Mutating an antibody Fv against a YjgF family protein

An aspartate on one of the target's helices is the landmark of this site, because both antibody chains reach it in the starting model. The target is a putative translation initiation inhibitor of the YjgF family, from Pseudomonadota. All structures and outcomes here are computed predictions, with nothing measured in an assay.

Target sequence: MYLAGQIAEDTDQDITGQTREVLGHIDCLLKEANSNKAHLLSVQIYISDMIHFPGMNAVWDSWVAEDNTPPRATVEAKLANPACLVEIVVIAAQRS

Starting Fv: VH: QVQLVESGGGLIQPGGSLRLSCAASGFTDGSGSMSWVRQAPGKGLEWVSVIWTSGTISYADSVKGRFTISRDNSKNTLYLQMNSLRAEDTAVYYCARLELFSLAMAYWGQGTLVTVSS VL: QSALTQPPSASGSPGQSVTISCTGTSSDIGGYDVVSWYQQHPGKAPKLMIYEVSKRPSGVPDRFSGSKSGNTASLTVSGLQAEDEADYYCSSLDFKSYTYVFGGGTKLTVL

Backbone model:
């Protein structure tokens, strides 16, 4: 199952706040699809500037499922909205 | 409802070893990120170590190489293995848990006293 | 690892406001909005009062407020009450070393 790239709606937040919101959106979408973060298969993270990596990564480290850390790639990219600091795209397995 | 209970403190001589435990109960979303924070008698709080949900670990410089944080998720228990203990390691050791998404220590145990004395 | 700088003591009369400062560096206090404040009564475990600079956990009265400017965070206790007499610690994650740091603590006395 492929989710559309997730961004924060409140872009006045710093990278830690935007990452929390994005991961919260992903939690909700996975639940709606009868899945959860323990079933992530692949994660692609886009940040607008590498200066944001430590803040994004700290929130990620506090969120990710125990014993099921998915393959993750993080790259710098120019995002469609300049106020967006992070976008996350995930692929997850569904539960039957 | 939620609870953290430390144990394993006691009196030990310099150079000795102790293992602290922190039993967690009442949490609904796994072990979470966990931390040890210590407080020497009459002194302030000093951060010791954290283990994030990802398994990433950090240590304070003062304990690096001597202390090892670990956890057993099947028992909801956090550990601190303390080796090569020194007098300056004498403190009450608190177990703390971070709230989901949070980088703040939202839940604390009552602490366990470690005394390192000749 | 460096401690954050707090005044060793602060005091106020009941009903007054007191502000406790916490000064660090651009890699901790000045980095991201992840400053927290803890209250500790004698013989008790610390309690989280403020997180993410200015947010209150459930059950913390709104007379506790937090703010940050540059590398200095502030905790303000308004409408001071006798029960507010305690030690207060600030904390942040240092994003350069990926380690936590606490302030040295401030003893708040209610006169």
């Amino acid at each position: 199952m492929y989710l559309a790239g997730q961004i924060a709606e409140d872009t006045d937040q710093d990278i830690t706040g935007q990452t929390r919101e994005v991961l919260g959106h992903i939690d909700c979408l996975l639940k709606e699809a009868n899945s959860n973060k323990a079933h992530l298969l692949s994660v692609q993270i886009y940040i607008s500037d590498m200066i944001h990596f430590p803040g994004m990564n700290a929130v990620w480290d506090s969120w990710v499922a125990e014993d099921n850390t998915p393959p993750r790639a993080t790259v710098e990219a120019k995002l469609a909205n300049p106020a967006c600091l992070v976008e996350i795209v995930v692929i997850a397995a569904q539960r039957s | 409802q939620v609870q953290l209970v430390e144990s394993g403190g006691g009196l030990i001589q310099p150079g000795g070893s102790l293992r602290l435990s922190c039993a967690a109960s009442g949490f609904t979303d796994g072990s979470g990120s966990m931390s040890w924070v210590r407080q020497a008698p009459g002194k302030g709080l000093e951060w010791v170590s954290v283990i994030w949900t990802s398994g990433t670990i950090s240590y304070a410089d003062s304990v690096k190489g001597r202390f090892t944080i670990s956890r057993d998720n099947s028992k909801n228990t956090l550990y601190l293995q303390m080796n090569s203990l020194r007098a300056e390691d004498t403190a009450v050791y608190y177990c703390a848990r971070l709230e989901l998404f949070s980088l703040a220590m939202a839940y604390w145990g009552q602490g366990t006293l470690v005394t390192v004395s000749s | 690892q460096s401690a954050l700088t707090q005044p060793p003591s602060a005091s106020g009369s009941p009903g007054q406001s007191v502000t406790i400062s916490c000064t660090g560096t651009s890699s901790d206090i000045g980095g991201y909005d992840v400053v927290s404040w803890y209250q500790q009564h004698p013989g008790k475990a610390p309690k989280l009062m403020i997180y993410e600079v200015s947010k209150r956990p459930s059950g913390v009265p709104d007379r506790f407020s937090g703010s940050k400017s540059g590398n200095t965070a502030s905790l303000t206790v308004s409408g001071l009450q006798a029960e507010d007499e305690a030690d207060y610690y600030c904390s942040s994650l240092d994003f350069k070393s990926y380690t936590y740091v606490f302030g040295g603590g401030t003893k708040l006395t209610v006169l």

Numbering runs sequentially along each chain and follows no antibody scheme. The aspartate is Asp61, and the target's Pro54, Gly55, Ala58, Ser62 and Trp63 lie along the same helical stretch. Glu66 follows in a loop, while another helix supplies Thr16, Arg20 and Leu23. Each trial is made on the best design so far and compared with it.

Trial 1 changes heavy-chain Phe101 to Leu in CDR-H3. The phenylalanine lies against the target's Arg20, Leu23 and Trp63, and its backbone hydrogen-bonds to Arg20. With leucine present, the predicted hold on the target stays about the same, and the mutation is not kept. Leucine gives up Leu23 but preserves the other contacts, so the aromatic ring seems dispensable.

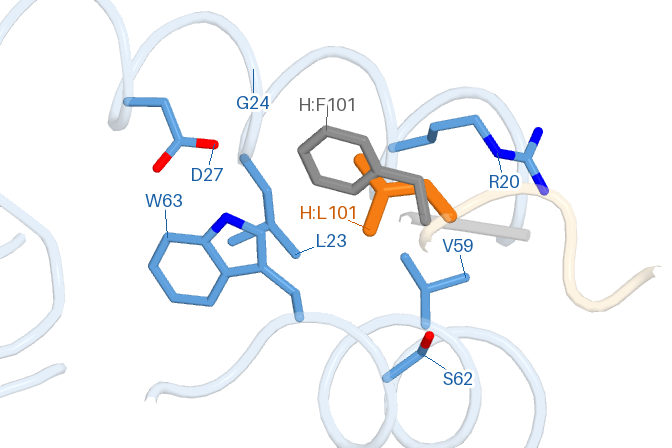
Heavy-chain Phe101 to Leu, with the old side chain in gray, the new one in orange and target residues, including Arg20, Leu23 and Trp63, in blue. Here and below, any dashes link polar atoms that lie close in one sampled model; some don't hold up in repeat predictions, and the text doesn't count them.

Trial 2 changes light-chain Phe95 to Val in CDR-L3, where the ring covers the target's Pro54 and Gly55. This is predicted to be very detrimental to binding. The variant has no reliable placement on the target, perhaps because a short, branched side chain cannot reach that patch of helix.

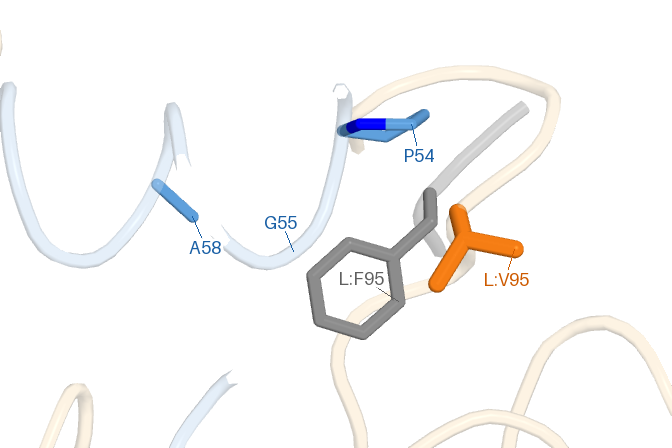
Light-chain Phe95 to Val, beside the target's Pro54, Gly55 and Ala58.

Trial 3 changes heavy-chain Ser33 to Tyr in CDR-H1. The serine only grazes the target's Asp61 and Ser62. The computed effect on binding is strongly negative. No convincing complex forms in the model, and I suspect there is too little room here for a ring.

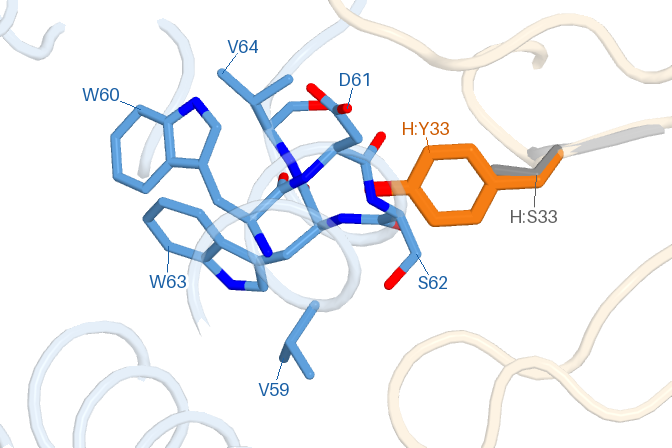
Heavy-chain Ser33 to Tyr, overlaid on the earlier pose near the target's Asp61, Ser62 and Trp63.

Trial 4 combines heavy-chain Trp52 to Phe, heavy-chain Phe101 to Leu and light-chain Phe95 to Met. Trp52, in CDR-H2, rests on the target's Asp61 and Ser62, while Phe101 meets its Arg20, Leu23 and Trp63, and Phe95 its Pro54 and Gly55. When all three are applied, modelled binding strengthens, and this becomes the best design so far.

Phe52 and Leu101 keep their predecessors' contacts, and Met95 extends to the target's Ala58. Nearby, heavy-chain Thr53 gains hydrogen bonds to the target backbone at Asp61 and Val64, and heavy-chain Thr56 bonds to Asp61, although light-chain Tyr32 lets go of the target's Asp14 and Ile51. The slimmer side chains may let CDR-H2 seat better, but the gain cannot be assigned to any one mutation.

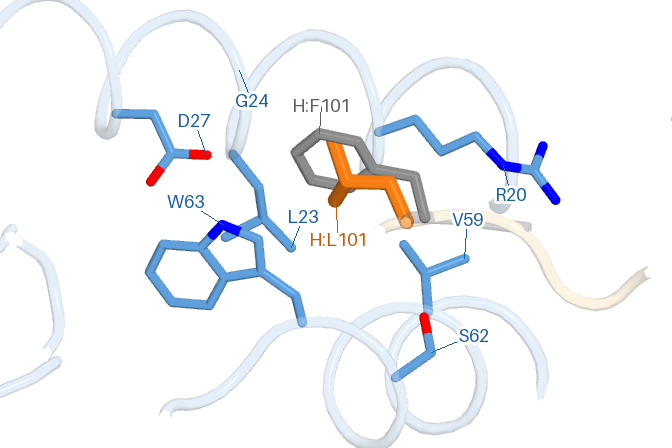
Heavy-chain Phe101 to Leu in trial 4, with the target's Arg20, Leu23 and Trp63.

Trial 5 changes heavy-chain Ser31 to Leu in CDR-H1, where the serine hydrogen-bonds to the target's Glu66. With leucine in place, the grip is expected to stay much as it was, so serine remains. The backbones of heavy-chain Leu31 and Gly32 take over bonding to Glu66, while heavy-chain Thr53 loses bonds to the target backbone at Asp61 and Ser62. The gains and losses may simply cancel.

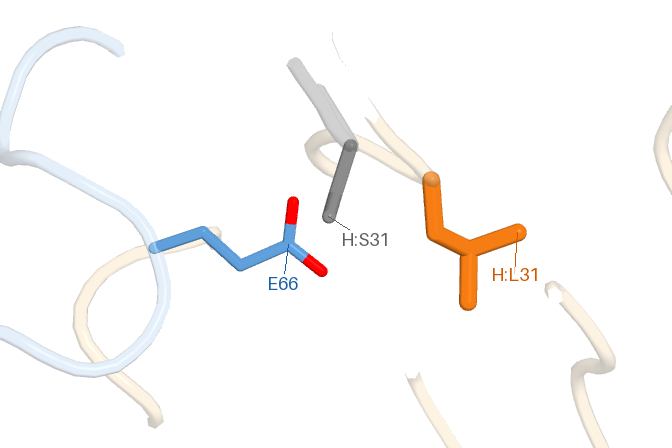
Heavy-chain Ser31 to Leu, next to the target's Glu66.

Trial 6 changes heavy-chain Leu101 to Glu, at the contact with the target's Arg20, Leu23 and Trp63. Relative to the best design so far, this is predicted to harm binding severely. The model finds no trustworthy pose. Glutamate could in principle pair with Arg20, but placing a charge against Leu23 and Trp63 probably costs more than that would return.

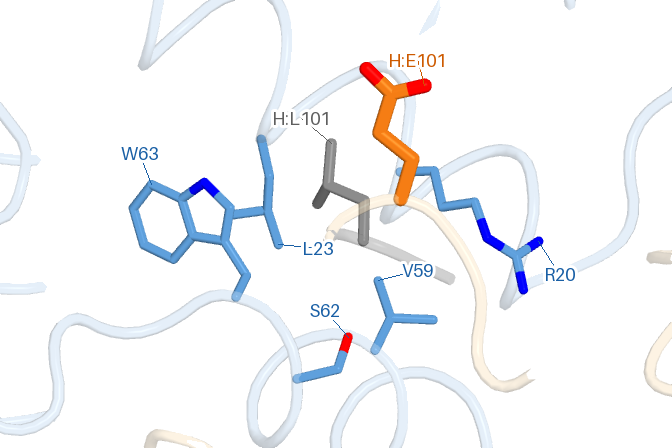
Heavy-chain Leu101 to Glu, overlaid on the earlier pose with the target's Arg20, Leu23 and Trp63.

Trial 7 changes light-chain Met95 to Tyr. The methionine spans the target's Pro54, Gly55 and Ala58. The predicted effect on binding is large and negative. Tyrosine retains only Pro54, and heavy-chain Thr53 loses hydrogen bonds to the target backbone at Asp61 and Val64. Since phenylalanine is accommodated here, the likely difficulty is the added length and polarity of the hydroxyl.

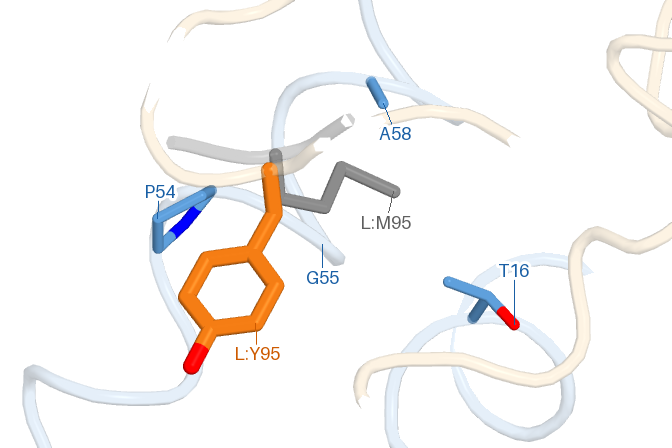
Light-chain Met95 to Tyr, with the target's Thr16, Pro54, Gly55 and Ala58.

Trial 8 changes heavy-chain Leu101 to Asp, replacing the side chain that lies on the target's Arg20, Leu23 and Trp63. When this is applied, binding is expected to weaken. Aspartate keeps the backbone bond to Arg20 but packs against Trp63 alone, and it sits close to the target's Asp27. Charge repulsion and lost nonpolar contact could explain why both acids fare worse than leucine or phenylalanine.

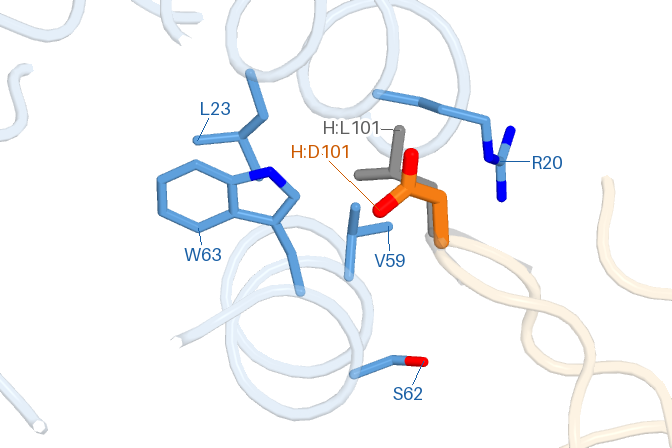
Heavy-chain Leu101 to Asp, among the target's Arg20, Leu23 and Trp63.

Trial 9 changes light-chain Glu52 to Trp in CDR-L2. The glutamate lies against the target's Arg20 and forms a salt bridge with it. With tryptophan present, the predicted hold loosens drastically. No dependable pose emerges. The mutation removes the arginine's charge partner and adds considerable bulk, and either could be responsible.

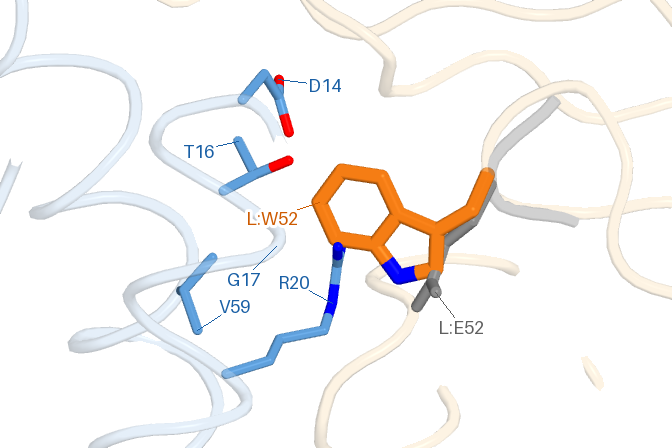
Light-chain Glu52 to Trp, overlaid on the earlier pose near the target's Thr16, Gly17 and Arg20.

Trial 10 changes heavy-chain Ser33 to Arg, at the position that skims the target's Asp61 and Ser62. This is computed to be highly detrimental to binding. The Fv adopts a different pose, with the arginine against the target's Met50. Taken with the tyrosine result, this suggests that the original arrangement has space for only a small residue here.

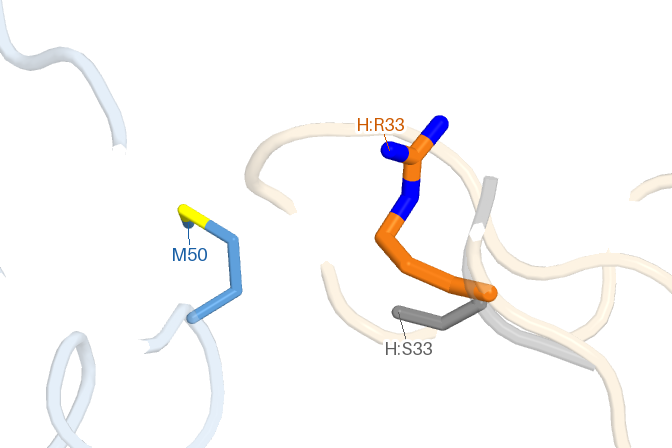
Heavy-chain Ser33 to Arg, with the earlier binder superposed on the variant's pose beside the target's Met50.

Trial 11 changes light-chain Tyr98 to Trp in CDR-L3. The tyrosine sits on the target's Ala58 and hydrogen-bonds to Asp61. The modelled effect on binding is sharply negative. Tryptophan spreads over the target's Pro54, Asn57 and Ala58 but makes no bond to Asp61. Heavy-chain Thr53 also loses bonds to the target backbone, and heavy-chain Leu101 slips off Leu23. Broader packing apparently cannot make up for these losses.

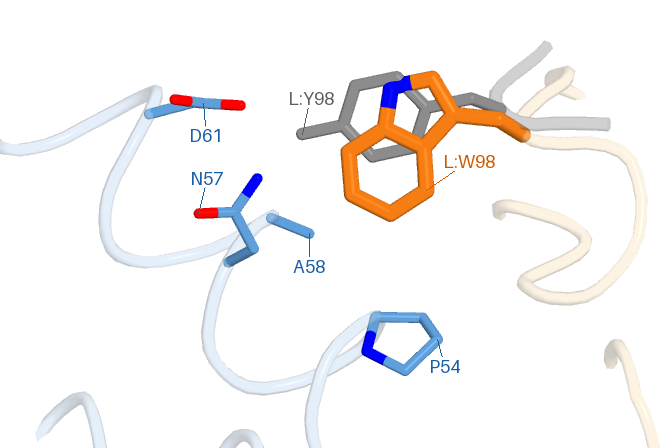
Light-chain Tyr98 to Trp, with the target's Pro54, Asn57, Ala58 and Asp61.

Trial 12 changes light-chain Tyr98 to Met, at the same contact with the target's Ala58 and Asp61. When this is applied, predicted binding weakens greatly. Methionine still touches Ala58, but the bond to Asp61 is gone, and heavy-chain Thr53 again loses bonds to the target backbone. A bulkier and a slimmer replacement share this pattern, which points to the tyrosine hydroxyl as the likely requirement.

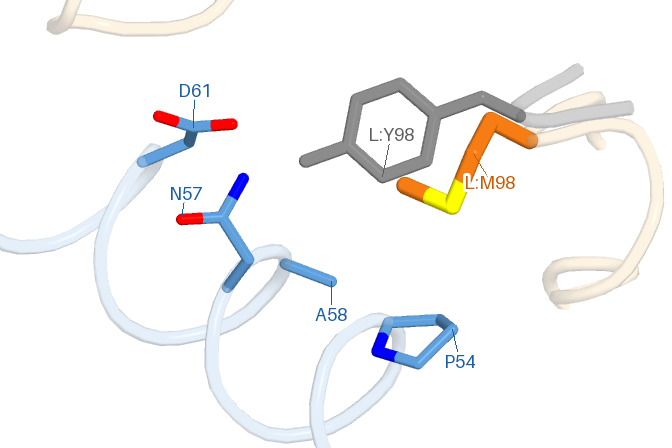
Light-chain Tyr98 to Met, facing the target's Ala58 and Asp61.

Trial 13 changes heavy-chain Ser54 to Gly in CDR-H2. The serine nestles against the target's Asp61, bonding through both side chain and backbone. With glycine there, the hold is predicted to loosen. Glycine only brushes the target's Asp61, Val64 and Thr69, and heavy-chain Thr56 loses its own bond to Asp61. The serine probably steadies the loop as well as supplying a hydroxyl.

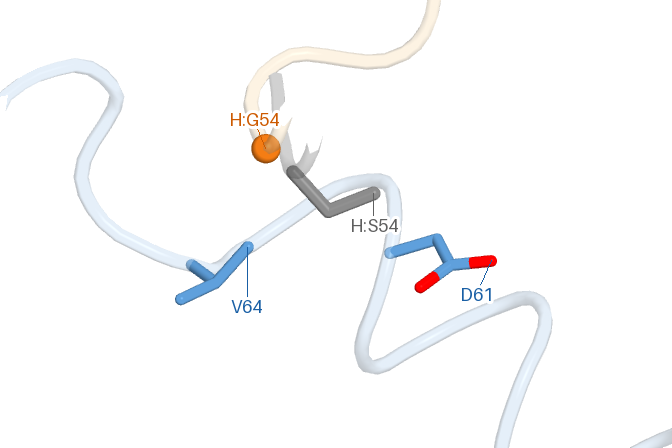
Heavy-chain Ser54 to Gly, beside the target's Asp61 and Val64.

Trial 14 changes heavy-chain Phe52 to Val, where the ring rests on the target's Asp61 and Ser62. Relative to the best design so far, this is expected to damage binding badly. The Fv can no longer be placed with confidence. Tryptophan and phenylalanine both offer the helix a broad, flat face, which valine is presumably too small to replace.

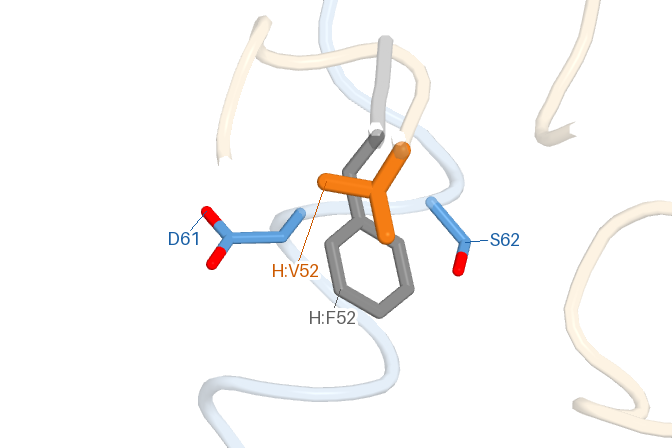
Heavy-chain Phe52 to Val, with the target's Asp61 and Ser62.

Trial 15 changes heavy-chain Leu100 to Pro in CDR-H3. The leucine makes only glancing contact with the target's Lys37, Ser62 and Trp63. The predicted effect on binding is positive, and the mutation is carried forward. Proline itself hardly meets Ser62, but neighbouring heavy-chain Leu101 gains a backbone-to-backbone hydrogen bond with that residue. Heavy-chain framework residues Arg71 and Asn73 also settle against the target's Glu66. Proline restricts the backbone, so it may hold the loop in a shape that suits the helix.

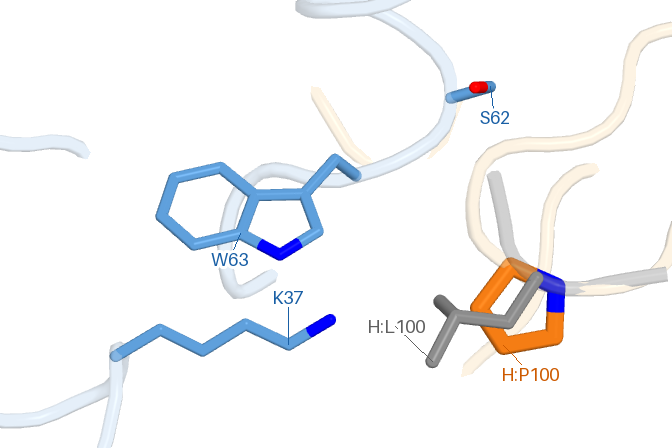
Heavy-chain Leu100 to Pro, near the target's Lys37, Ser62 and Trp63.

Trial 16 changes heavy-chain Ser54 to Arg, replacing a hydroxyl that bonds to the target's Asp61. When this is applied, computed binding weakens severely. The new contacts look attractive, with a salt bridge to Asp61, a hydrogen bond to Asn57 and packing that extends to Trp60 and Val64. However, the arginine approaches the target's Arg72, and heavy-chain Thr53 loses bonds to the target backbone. Repulsion and crowding may outweigh the salt bridge.

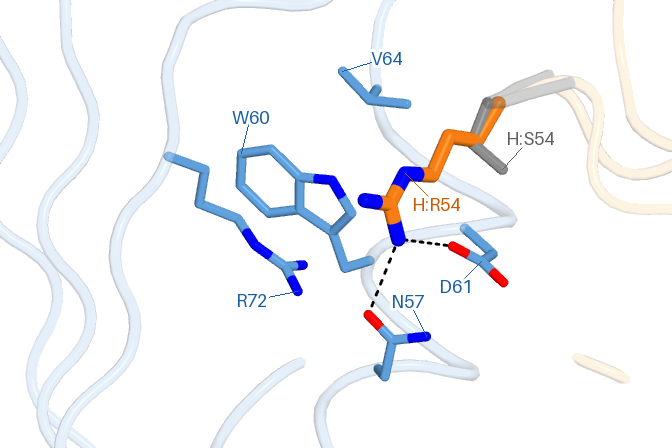
Heavy-chain Ser54 to Arg, among the target's Asn57, Trp60, Asp61, Val64 and Arg72.

Trial 17 changes heavy-chain Ser31 to Leu, now in the design carrying heavy-chain Pro100. The serine touches the target's Glu66 and hydrogen-bonds to it. With leucine present, the predicted hold tightens, and the mutation is kept. The backbones of heavy-chain Leu31 and Gly32 again bond to Glu66. Farther away, the backbone of light-chain Asp33 gains a bond to the target's Arg20, and light-chain Tyr98 gains one to the backbone of Ala58, while heavy-chain Thr53 and Ser54 give up their backbone-to-backbone bonds with Asp61.

The same mutation is neutral in trial 5, so its benefit appears to depend on Pro100. The leucine side chain shows no packing of its own on the target, and the contacts do not fully explain this dependence.

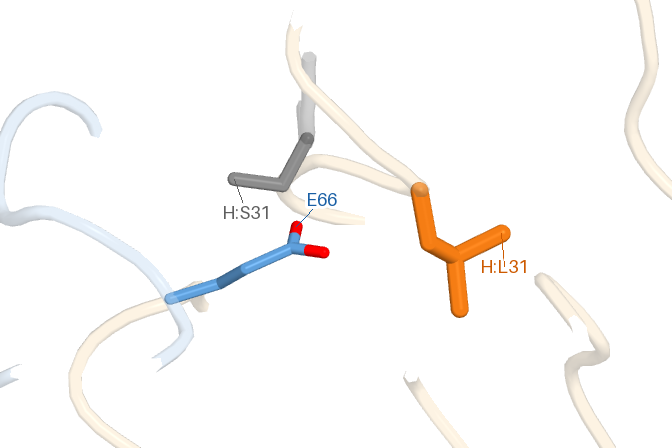
Heavy-chain Ser31 to Leu in trial 17, beside the target's Glu66.

That variant is the best design overall, and it is predicted to bind far better than the start, with a confidently modelled interface. It carries heavy-chain Ser31 to Leu, Trp52 to Phe, Leu100 to Pro and Phe101 to Leu, together with light-chain Phe95 to Met.

Final Fv: VH: QVQLVESGGGLIQPGGSLRLSCAASGFTDGLGSMSWVRQAPGKGLEWVSVIFTSGTISYADSVKGRFTISRDNSKNTLYLQMNSLRAEDTAVYYCARLEPLSLAMAYWGQGTLVTVSS VL: QSALTQPPSASGSPGQSVTISCTGTSSDIGGYDVVSWYQQHPGKAPKLMIYEVSKRPSGVPDRFSGSKSGNTASLTVSGLQAEDEADYYCSSLDMKSYTYVFGGGTKLTVL

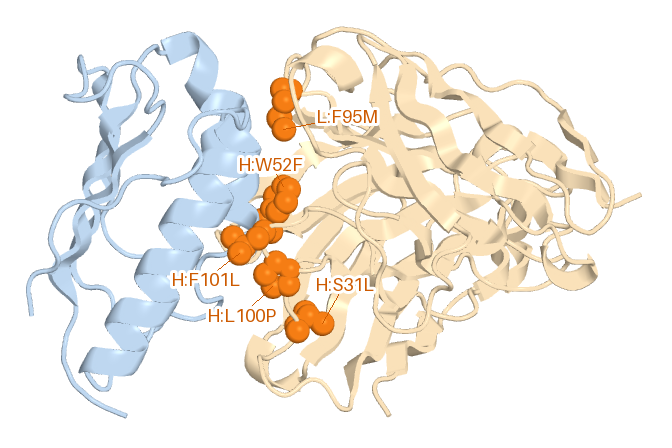
The whole final complex, with the target in pale blue, the Fv in pale orange and the side chains that differ from the start as orange spheres.

For this target, the predictions favor surrounding Asp61 with hydroxyls, from heavy-chain Ser54 and Thr56 and light-chain Tyr98, while heavy-chain Thr53 bonds to the adjoining target backbone and an aromatic ring at heavy-chain 52 lies on the helix. Around the target's Arg20, they favor glutamate at light-chain 52 and a nonpolar residue at heavy-chain 101 that also reaches Leu23 and Trp63. The patch at Pro54, Gly55 and Ala58 suits a long nonpolar side chain such as methionine at light-chain 95. The target's Glu66 is held by the CDR-H1 backbone and heavy-chain Arg71 and Asn73. Proline is favored at heavy-chain 100 and, once it is present, leucine at heavy-chain 31.

The predictions argue against bulk at heavy-chain 33, acids at heavy-chain 101, valine at heavy-chain 52, and valine or tyrosine at light-chain 95. They also disfavor trading away the salt bridge to Arg20 or the hydroxyls at heavy-chain 54 and light-chain 98, even for a side chain that touches more of the target.